# Fitting a minibinder to connector protein FII

How can a small protein cover an oily surface while also accommodating the charges around it? Nonpolar side chains gain from leaving water, whereas charged ones need either water or a partner. This site on head-to-tail connector protein FII, from unclassified Caudoviricetes, presents both kinds. The sequence shown may be one domain of the protein.

Target: MTEYSSAIALAKRLITKKGRKNVSAYRPGASAPQDPARPWKLDGAPVADQLLASGMNVVFLDIRSSIGFLGQFGFEVSFRSRVENPDSLMPGSTAVAYIIPEQLGAARLQPEDLLLAGSTRYTVMRCDALQPGDELIMFVAQLKE

Starting binder: QNFDYENYNSESYSRFALEAFEYLEASFDYEEAKKYSKDPKKIEKARKIFEYRKRKFEEIEEKVRKEANQ

The two are predicted to dock like this:
Amino acid sequence: MTEYSSAIALAKRLITKKGRKNVSAYRPGASAPQDPARPWKLDGAPVADQLLASGMNVVFLDIRSSIGFLGQFGFEVSFRSRVENPDSLMPGSTAVAYIIPEQLGAARLQPEDLLLAGSTRYTVMRCDALQPGDELIMFVAQLKE
Amino acid sequence: QNFDYENYNSESYSRFALEAFEYLEASFDYEEAKKYSKDPKKIEKARKIFEYRKRKFEEIEEKVRKEANQ
């Protein structure tokens, strides 16, 4: 048992119990070149969107309610007063997601990845790890709708 | 995307994380009680738990903030 094992267990319990169900994550595809010698000419078959994860439980919070909780989960502690200044969030963000790391497996969210929750589609603006020391508790993603 | 937390007091930060999750769970429970419960006693119980967890979280938040600024 590690020093953060109780926090990790509580985060999983919270996200599993209170999160939206059946959330999927995707990386949008792009057109590929037909001729490898001309990689700048995107005239090949479209590359399909890549499924990164499915069946996730994810907590979504409105950005206004999440500002206080972002400070609670380490942005303020790690980056000094990020939450005290609302402009420290990425411009255009409308929501925050808390994600259990095991549900992503080896995948890691990056800007422009998509989260699908029912009919709602979120674009990932950035994804940060809440990881004191070497112990990963959860991911915190800033999103726009 | 990963942040380095190695220089923080790990005991206080572990407690901060625990209290933050308890507070958030109490917040969800209170909102659900307000929306769906017909029993005023259940709503009042959820409110008292929420206020207690808010206070406990604010205490550890202040401690961690002071330690991070030293």

The 70-residue binder initially meets the target through its opening loop and first helix. Each mutant carries swaps in the binder and is compared with the incumbent, the best design so far. All structures and outcomes come from calculation, not experiment.

## Mutant 1

What does S10K + E11N + S14W do at the start of the first helix?

Prediction: It is disfavored by the calculation. In the incumbent, all three positions hydrogen-bond to target E3, and S10 and S14 also meet target Y4. Bulky replacements for the serines may crowd this close approach, but the mutant cannot be placed reliably enough to tell.

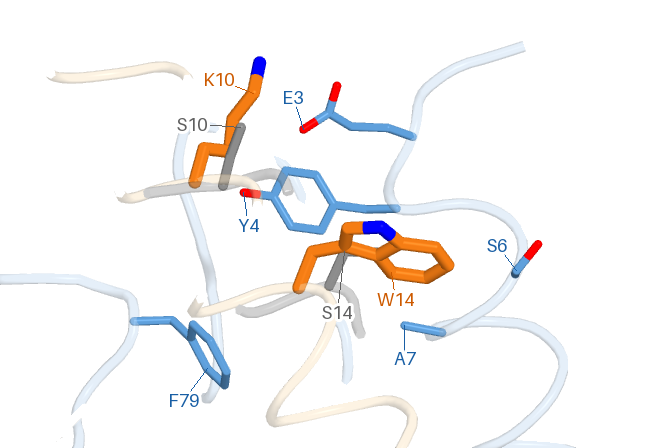
S14W and S10K near target E3 and Y4, with old side chains gray, new ones orange and target residues blue. Throughout, dashed lines are the polar contacts of just the one model drawn; only those that persist from model to model count as bonds in the text.

## Mutant 2

How does E11D + Y23I + E61Y fare?

Prediction: It underperforms in silico. Binder E11 normally bonds through its backbone to target E3, Y23 rests against target F69, and E61, in the second helix, has no lasting partner. Losing an aromatic pairing could matter, although the new contacts are uncertain.

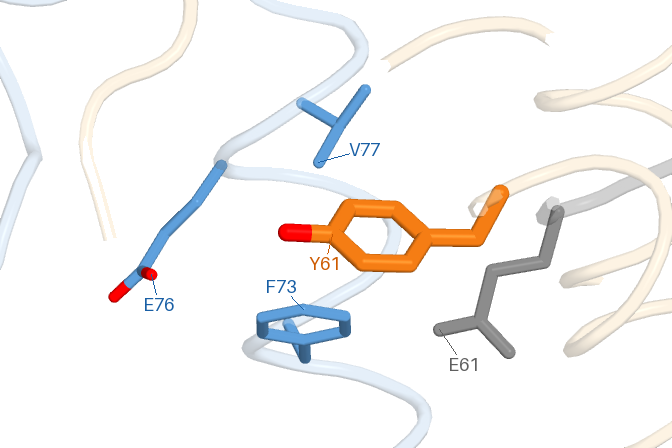
E61Y near target F73, E76 and V77.

## Mutant 3

What follows from the larger side chains of Y8W + F21W + A68I?

Prediction: Predicted affinity decreases sharply. Binder F21 occupies a nonpolar patch formed by target A7, L10, A11, I137 and M138, while binder Y8 meets target S78 and A68 has no regular contact. Tryptophan may overfill the patch, but no dependable complex emerges and no swap can be singled out.

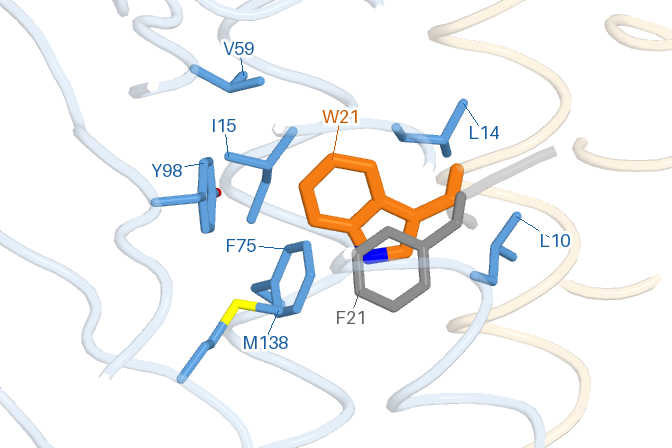
F21W with target L10, L14, Y98 and M138.

## Mutant 4

How does the calculation judge Y5N + E22Y + D29A?

Prediction: The combination is strongly disfavored. It removes the loop ring lying against target Q131 and P132, changes a neighbor of target L10, and deletes an acid paired with target K18. Alanine cannot make that salt bridge, a possible cost, though the mutant's placement is unresolved.

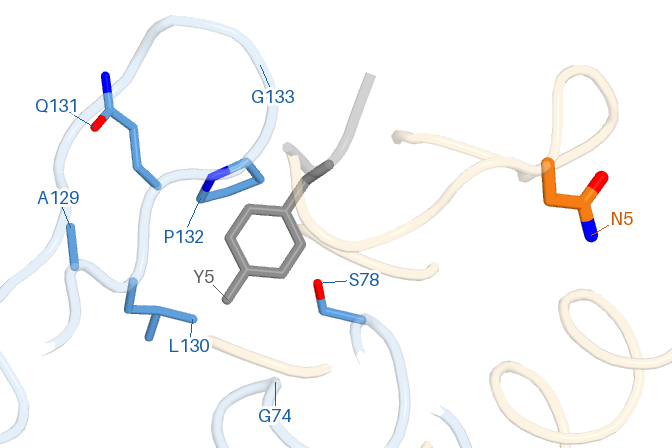
Y5N laid onto the earlier design's pose, near target Q131 and P132.

## Mutant 5

What happens with L18I + F21Q + N69Q?

Prediction: It is predicted to be very damaging. Binder L18 originally touches target S6 and L10, while N69 has no stable partner. No trustworthy arrangement is found, but polar glutamine plausibly suits the oily surroundings of binder F21 poorly.

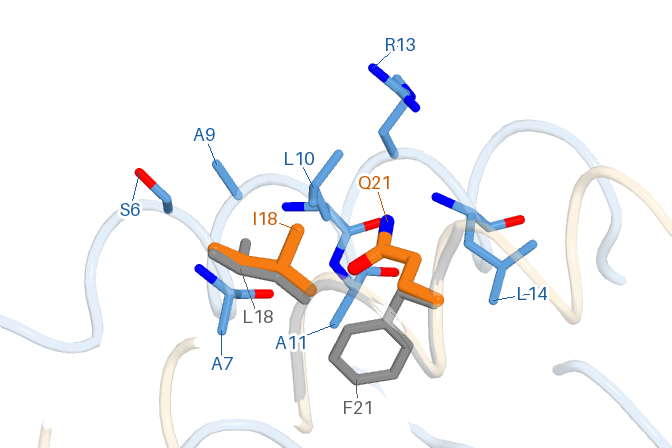
F21Q and L18I overlaid on the earlier pose, beside target S6, A7, L10 and A11.

## Mutant 6

What is the effect of Q1S + N2D + S14E?

Prediction: Predicted affinity is about unchanged, and the starting design stays. The binder's first two residues give up only glancing contacts around target A129. Binder E14 lies against target E3 and Y4 without serine's hydrogen bond. As the binder shifts, its Y13 leaves target L130 and P132 while its F16 reaches target V77, so losses and gains may cancel.

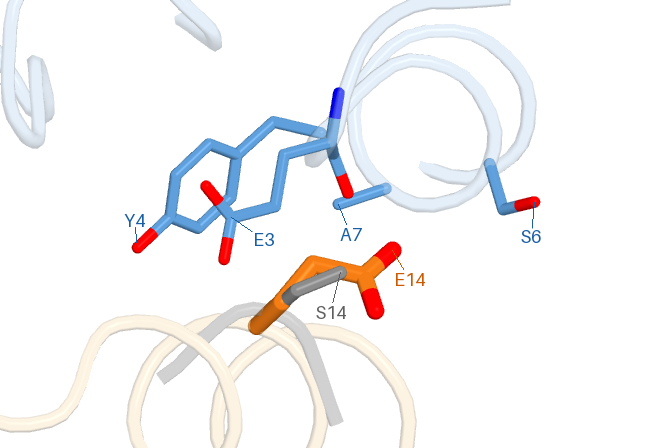
S14E beside target E3 and Y4.

## Mutant 7

What does L18K do alone?

Prediction: It is predicted to be tolerated, with no clear gain, and is not kept. Leucine contacts target S6 and L10, whereas lysine only grazes L10. The binder moves, losing hydrogen bonds to target E3 and Y4 but adding contacts elsewhere, including with target I137, which may compensate.

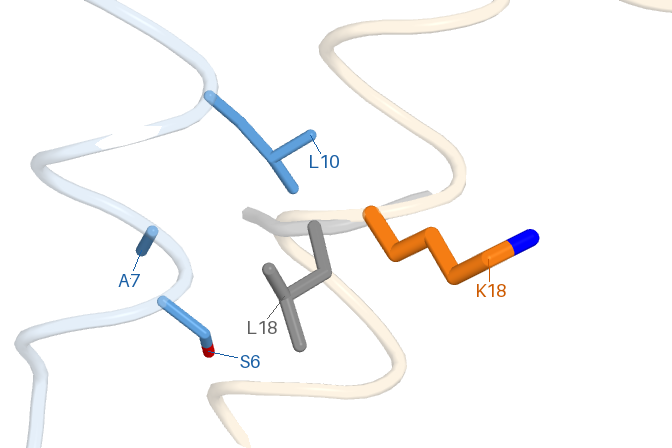
L18K beside target S6, A7 and L10.

## Mutant 8

How does F57K, in the second helix, affect the design?

Prediction: Predicted affinity decreases steeply. Contacts do not explain this: binder F57 has no persistent target partner here, and the mutant has no reliable placement. The ring may support the binder's own fold in a way that charged lysine cannot.

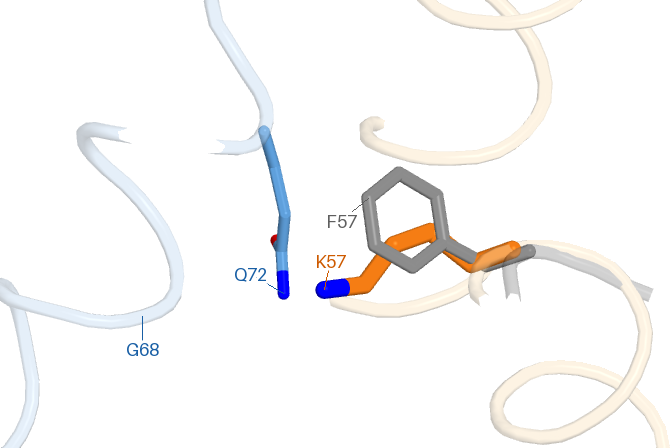
F57K superimposed on the earlier pose, near target G68 and Q72.

## Mutant 9

What comes of Y13F + L18K + A20S in the first helix?

Prediction: It is strongly favored by the calculation and becomes the incumbent. In a shifted complex, binder F13 keeps target Y4, L130 and P132 but leaves G74. Binder K18 lies along target S6, A7 and L10, and S20 gains a contact with target F73. Shedding a hydroxyl may suit the largely nonpolar surroundings of position 13. Since L18K alone makes little difference, the gain probably involves the other swaps or the combination.

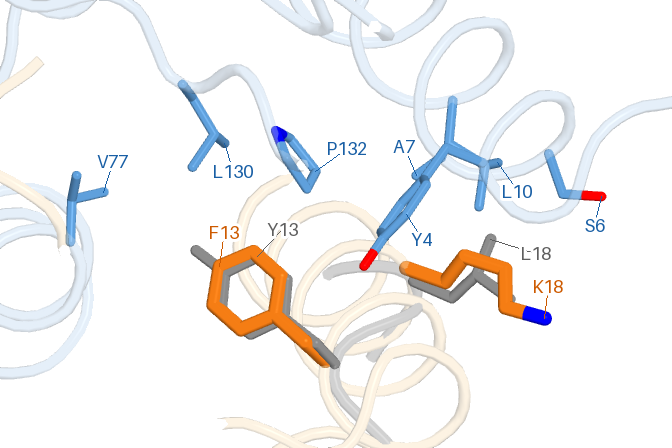
Y13F and L18K with target Y4, S6, L10, L130 and P132.

## Mutant 10

Where does F13Q + F16V + L24R lead?

Prediction: It underperforms badly in silico. The binder sits differently: Q13 trades target Y4, L130 and P132 for E3, and V16 loses target F73. Binder R24 keeps target L14 and F69 and hydrogen-bonds to Q72, but lacks leucine's contacts with L61, L70 and Y98. Reduced nonpolar burial is a likely cause.

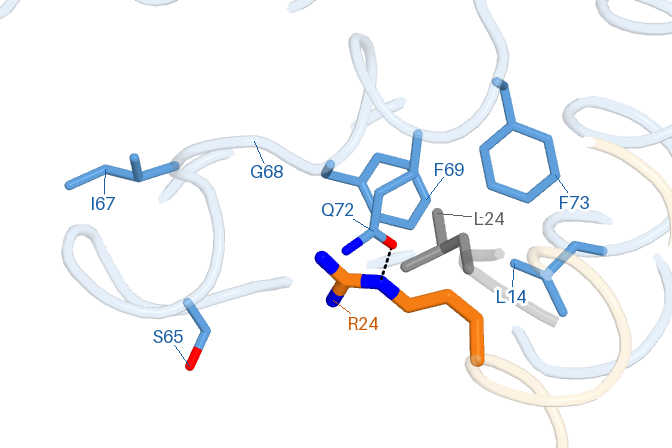
L24R among target L14, F69 and Q72.

## Mutant 11

What does A17L change?

Prediction: Predicted affinity increases, and the swap is carried forward. Alanine only brushes target A7 and I137, whereas leucine reaches target Y4 and L130, probably filling spare nonpolar space. The binder also shifts: its F13 leaves target L130, its Y8 and E61 meet target F73, and its S20 bonds to the backbone of target F69.

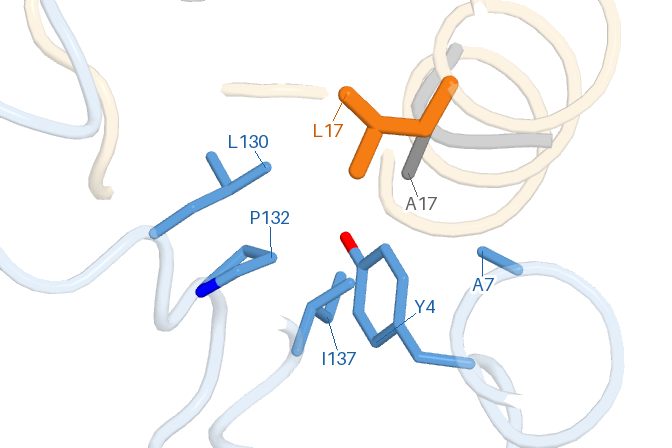
A17L among target Y4, A7, L130 and I137.

## Mutant 12

How does Y5V + E11Y + F28Q compare?

Prediction: The calculation strongly disfavors it. Binder position 5 exchanges its hydrogen bond to target R80 for contact with P132, while position 11 keeps its backbone bond to target E3. Binder Q28 still reaches target K18 but loses L14 and V59. Uncovering those oily residues may contribute.

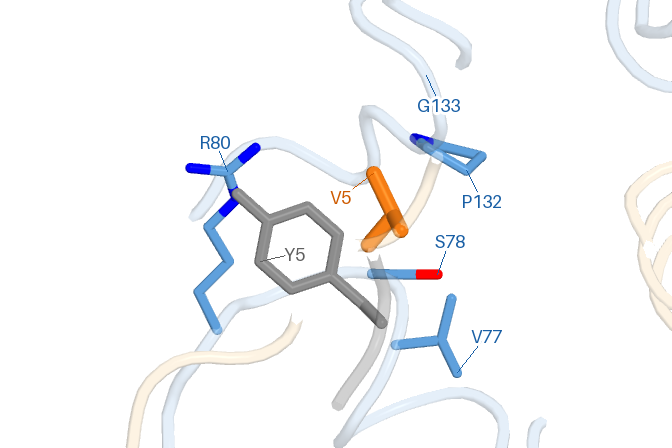
Y5V near target R80 and P132.

## Mutant 13

What results from Y5P + Y8I + E22L?

Prediction: It is predicted to be advantageous and becomes the incumbent. Binder P5 and I8 both lean on target V77, giving up the tyrosines' contacts with target R80 and F73. Binder L22 retains target L10 but loses glutamate's salt bridge to R13. Proline may steady the loop, and leucine may better match its oily neighbor, but their shares cannot be separated.

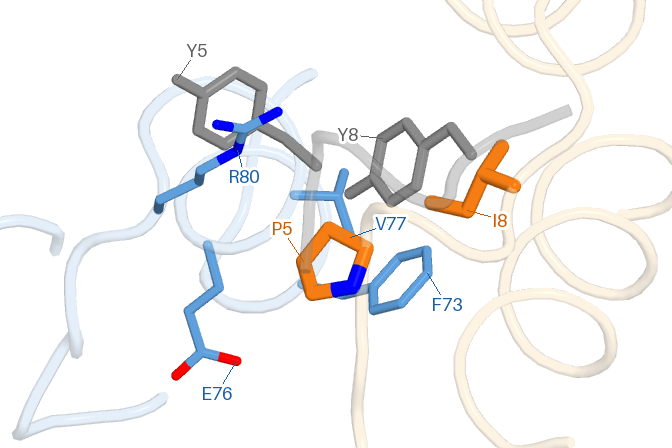
Y5P and Y8I beside target F73, V77 and R80.

## Mutant 14

What does the calculation make of E11D + F21Y + R65H?

Prediction: Predicted affinity decreases greatly. Binder D11 brings its negative charge near target E3, where E11 made a backbone bond. Binder Y21 stays in the nonpolar patch, exchanging target I137 for L14, and H65 loses target F73. Repulsion, a buried hydroxyl and the broken salt bridge from binder E6 to target R80 could all contribute.

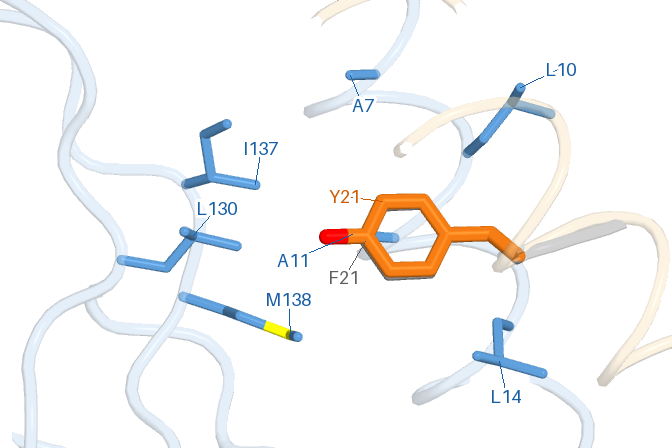
F21Y among target A7, L10, L14, I137 and M138.

## Mutant 15

How does the design respond to L22I + S27E + D29L?

Prediction: The set is predicted to be highly damaging. In the incumbent, these positions meet target L10, F69 and K18, respectively. The new geometry is uncertain, but leucine cannot keep the salt bridge to target K18, and glutamate may sit poorly against the ring of F69.

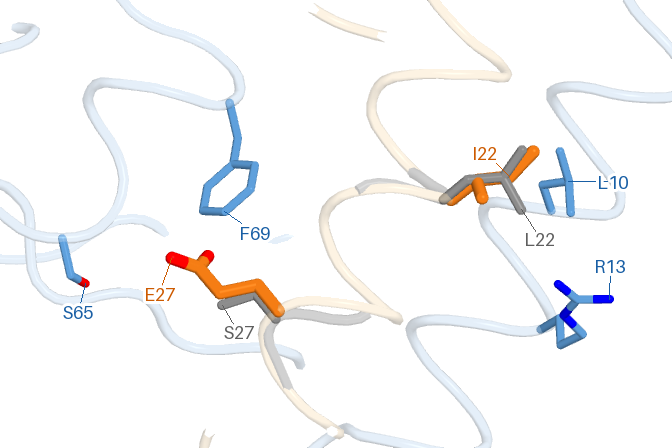
L22I and S27E laid onto the earlier pose, near target L10 and F69.

## Mutant 16

What about F21Y + F28W + E32Q?

Prediction: It underperforms by a wide margin in silico, with no credible docking arrangement. The swaps enlarge the rings facing the target's L10 and L14 patches and neutralize an acid paired with target K18. Crowding and lost charge attraction are both possible explanations.

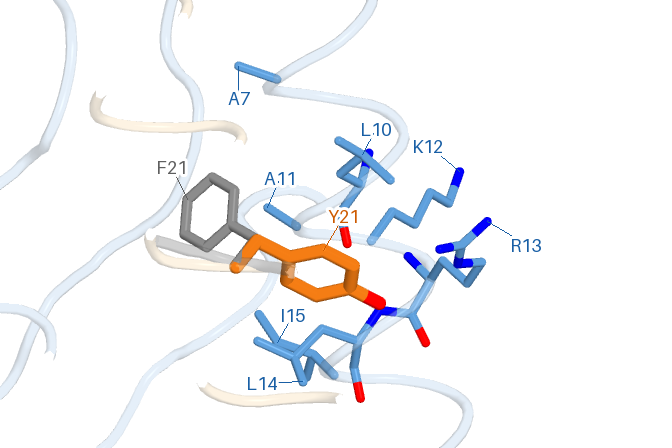
F21Y overlaid on the earlier pose, with target A7, L10, A11 and L14.

## Mutant 17

What is expected of F3A + L22Y + R65Y?

Prediction: It is disfavored by the calculation. Binder F3 covers target F73, E76 and V77, whereas alanine just skims F73. The new tyrosines preserve contact with target L10 and F73. Lost loop coverage may be responsible, along with the loss of binder E6's salt bridge to target R80.

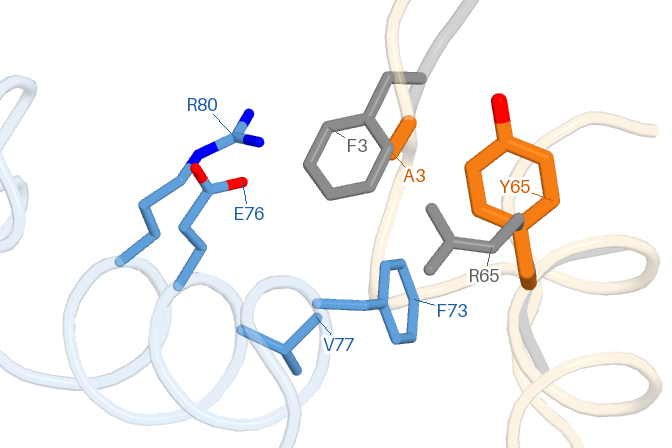
F3A and R65Y near target F73, E76 and V77.

## Mutant 18

What does E32W do by itself?

Prediction: Predicted affinity decreases sharply. Binder E32 forms a salt bridge with target K18, while tryptophan finds no lasting partner. Distant contacts with target E3, G74 and I137 also disappear, suggesting that the charge pair helps position the whole helix.

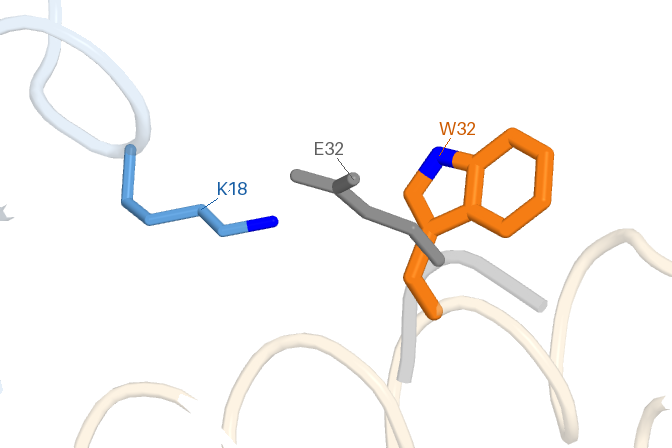
E32W beside target K18.

## What does this target want?

The best design is mutant 13, which far outperforms the start in silico and has a confidently modelled interface. It carries Y5P + Y8I + Y13F + A17L + L18K + A20S + E22L.

Final binder: QNFDPENINSESFSRFLKESFLYLEASFDYEEAKKYSKDPKKIEKARKIFEYRKRKFEEIEEKVRKEANQ

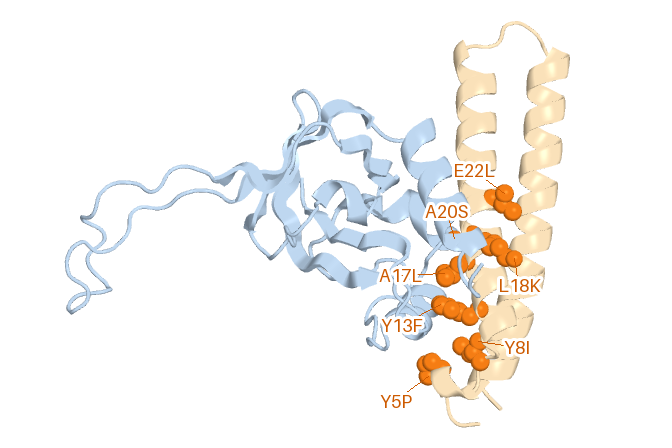
The final complex, with the target pale blue, the binder pale orange and side chains that differ from the start as orange spheres.

The predictions favor a nonpolar face along the binder's first helix. F13 and L17 cover the region around target Y4, L130 and P132, F21 fills the patch around target L10 and M138, and L24 and F28 flank target L14. Leucine at 17 is the only gain traced to a single swap. Every mutant replacing F21 fares far worse, though each carries other swaps too.

Around this face, the favored design places binder E25 against target R13, binder D29 and E32 against target K18, and binder E6 against target R80. Among these acids, E32 has the most direct support. The loop's nonpolar F3, P5 and I8 cover target V77, while binder position 18 accepts leucine or lysine.

The predictions argue against polar or oversized replacements in the central nonpolar face, and against removing the acids that meet target K18. They also favor keeping binder F57, which touches target F69 in the final model: a residue with no contact in one model is not necessarily free to change.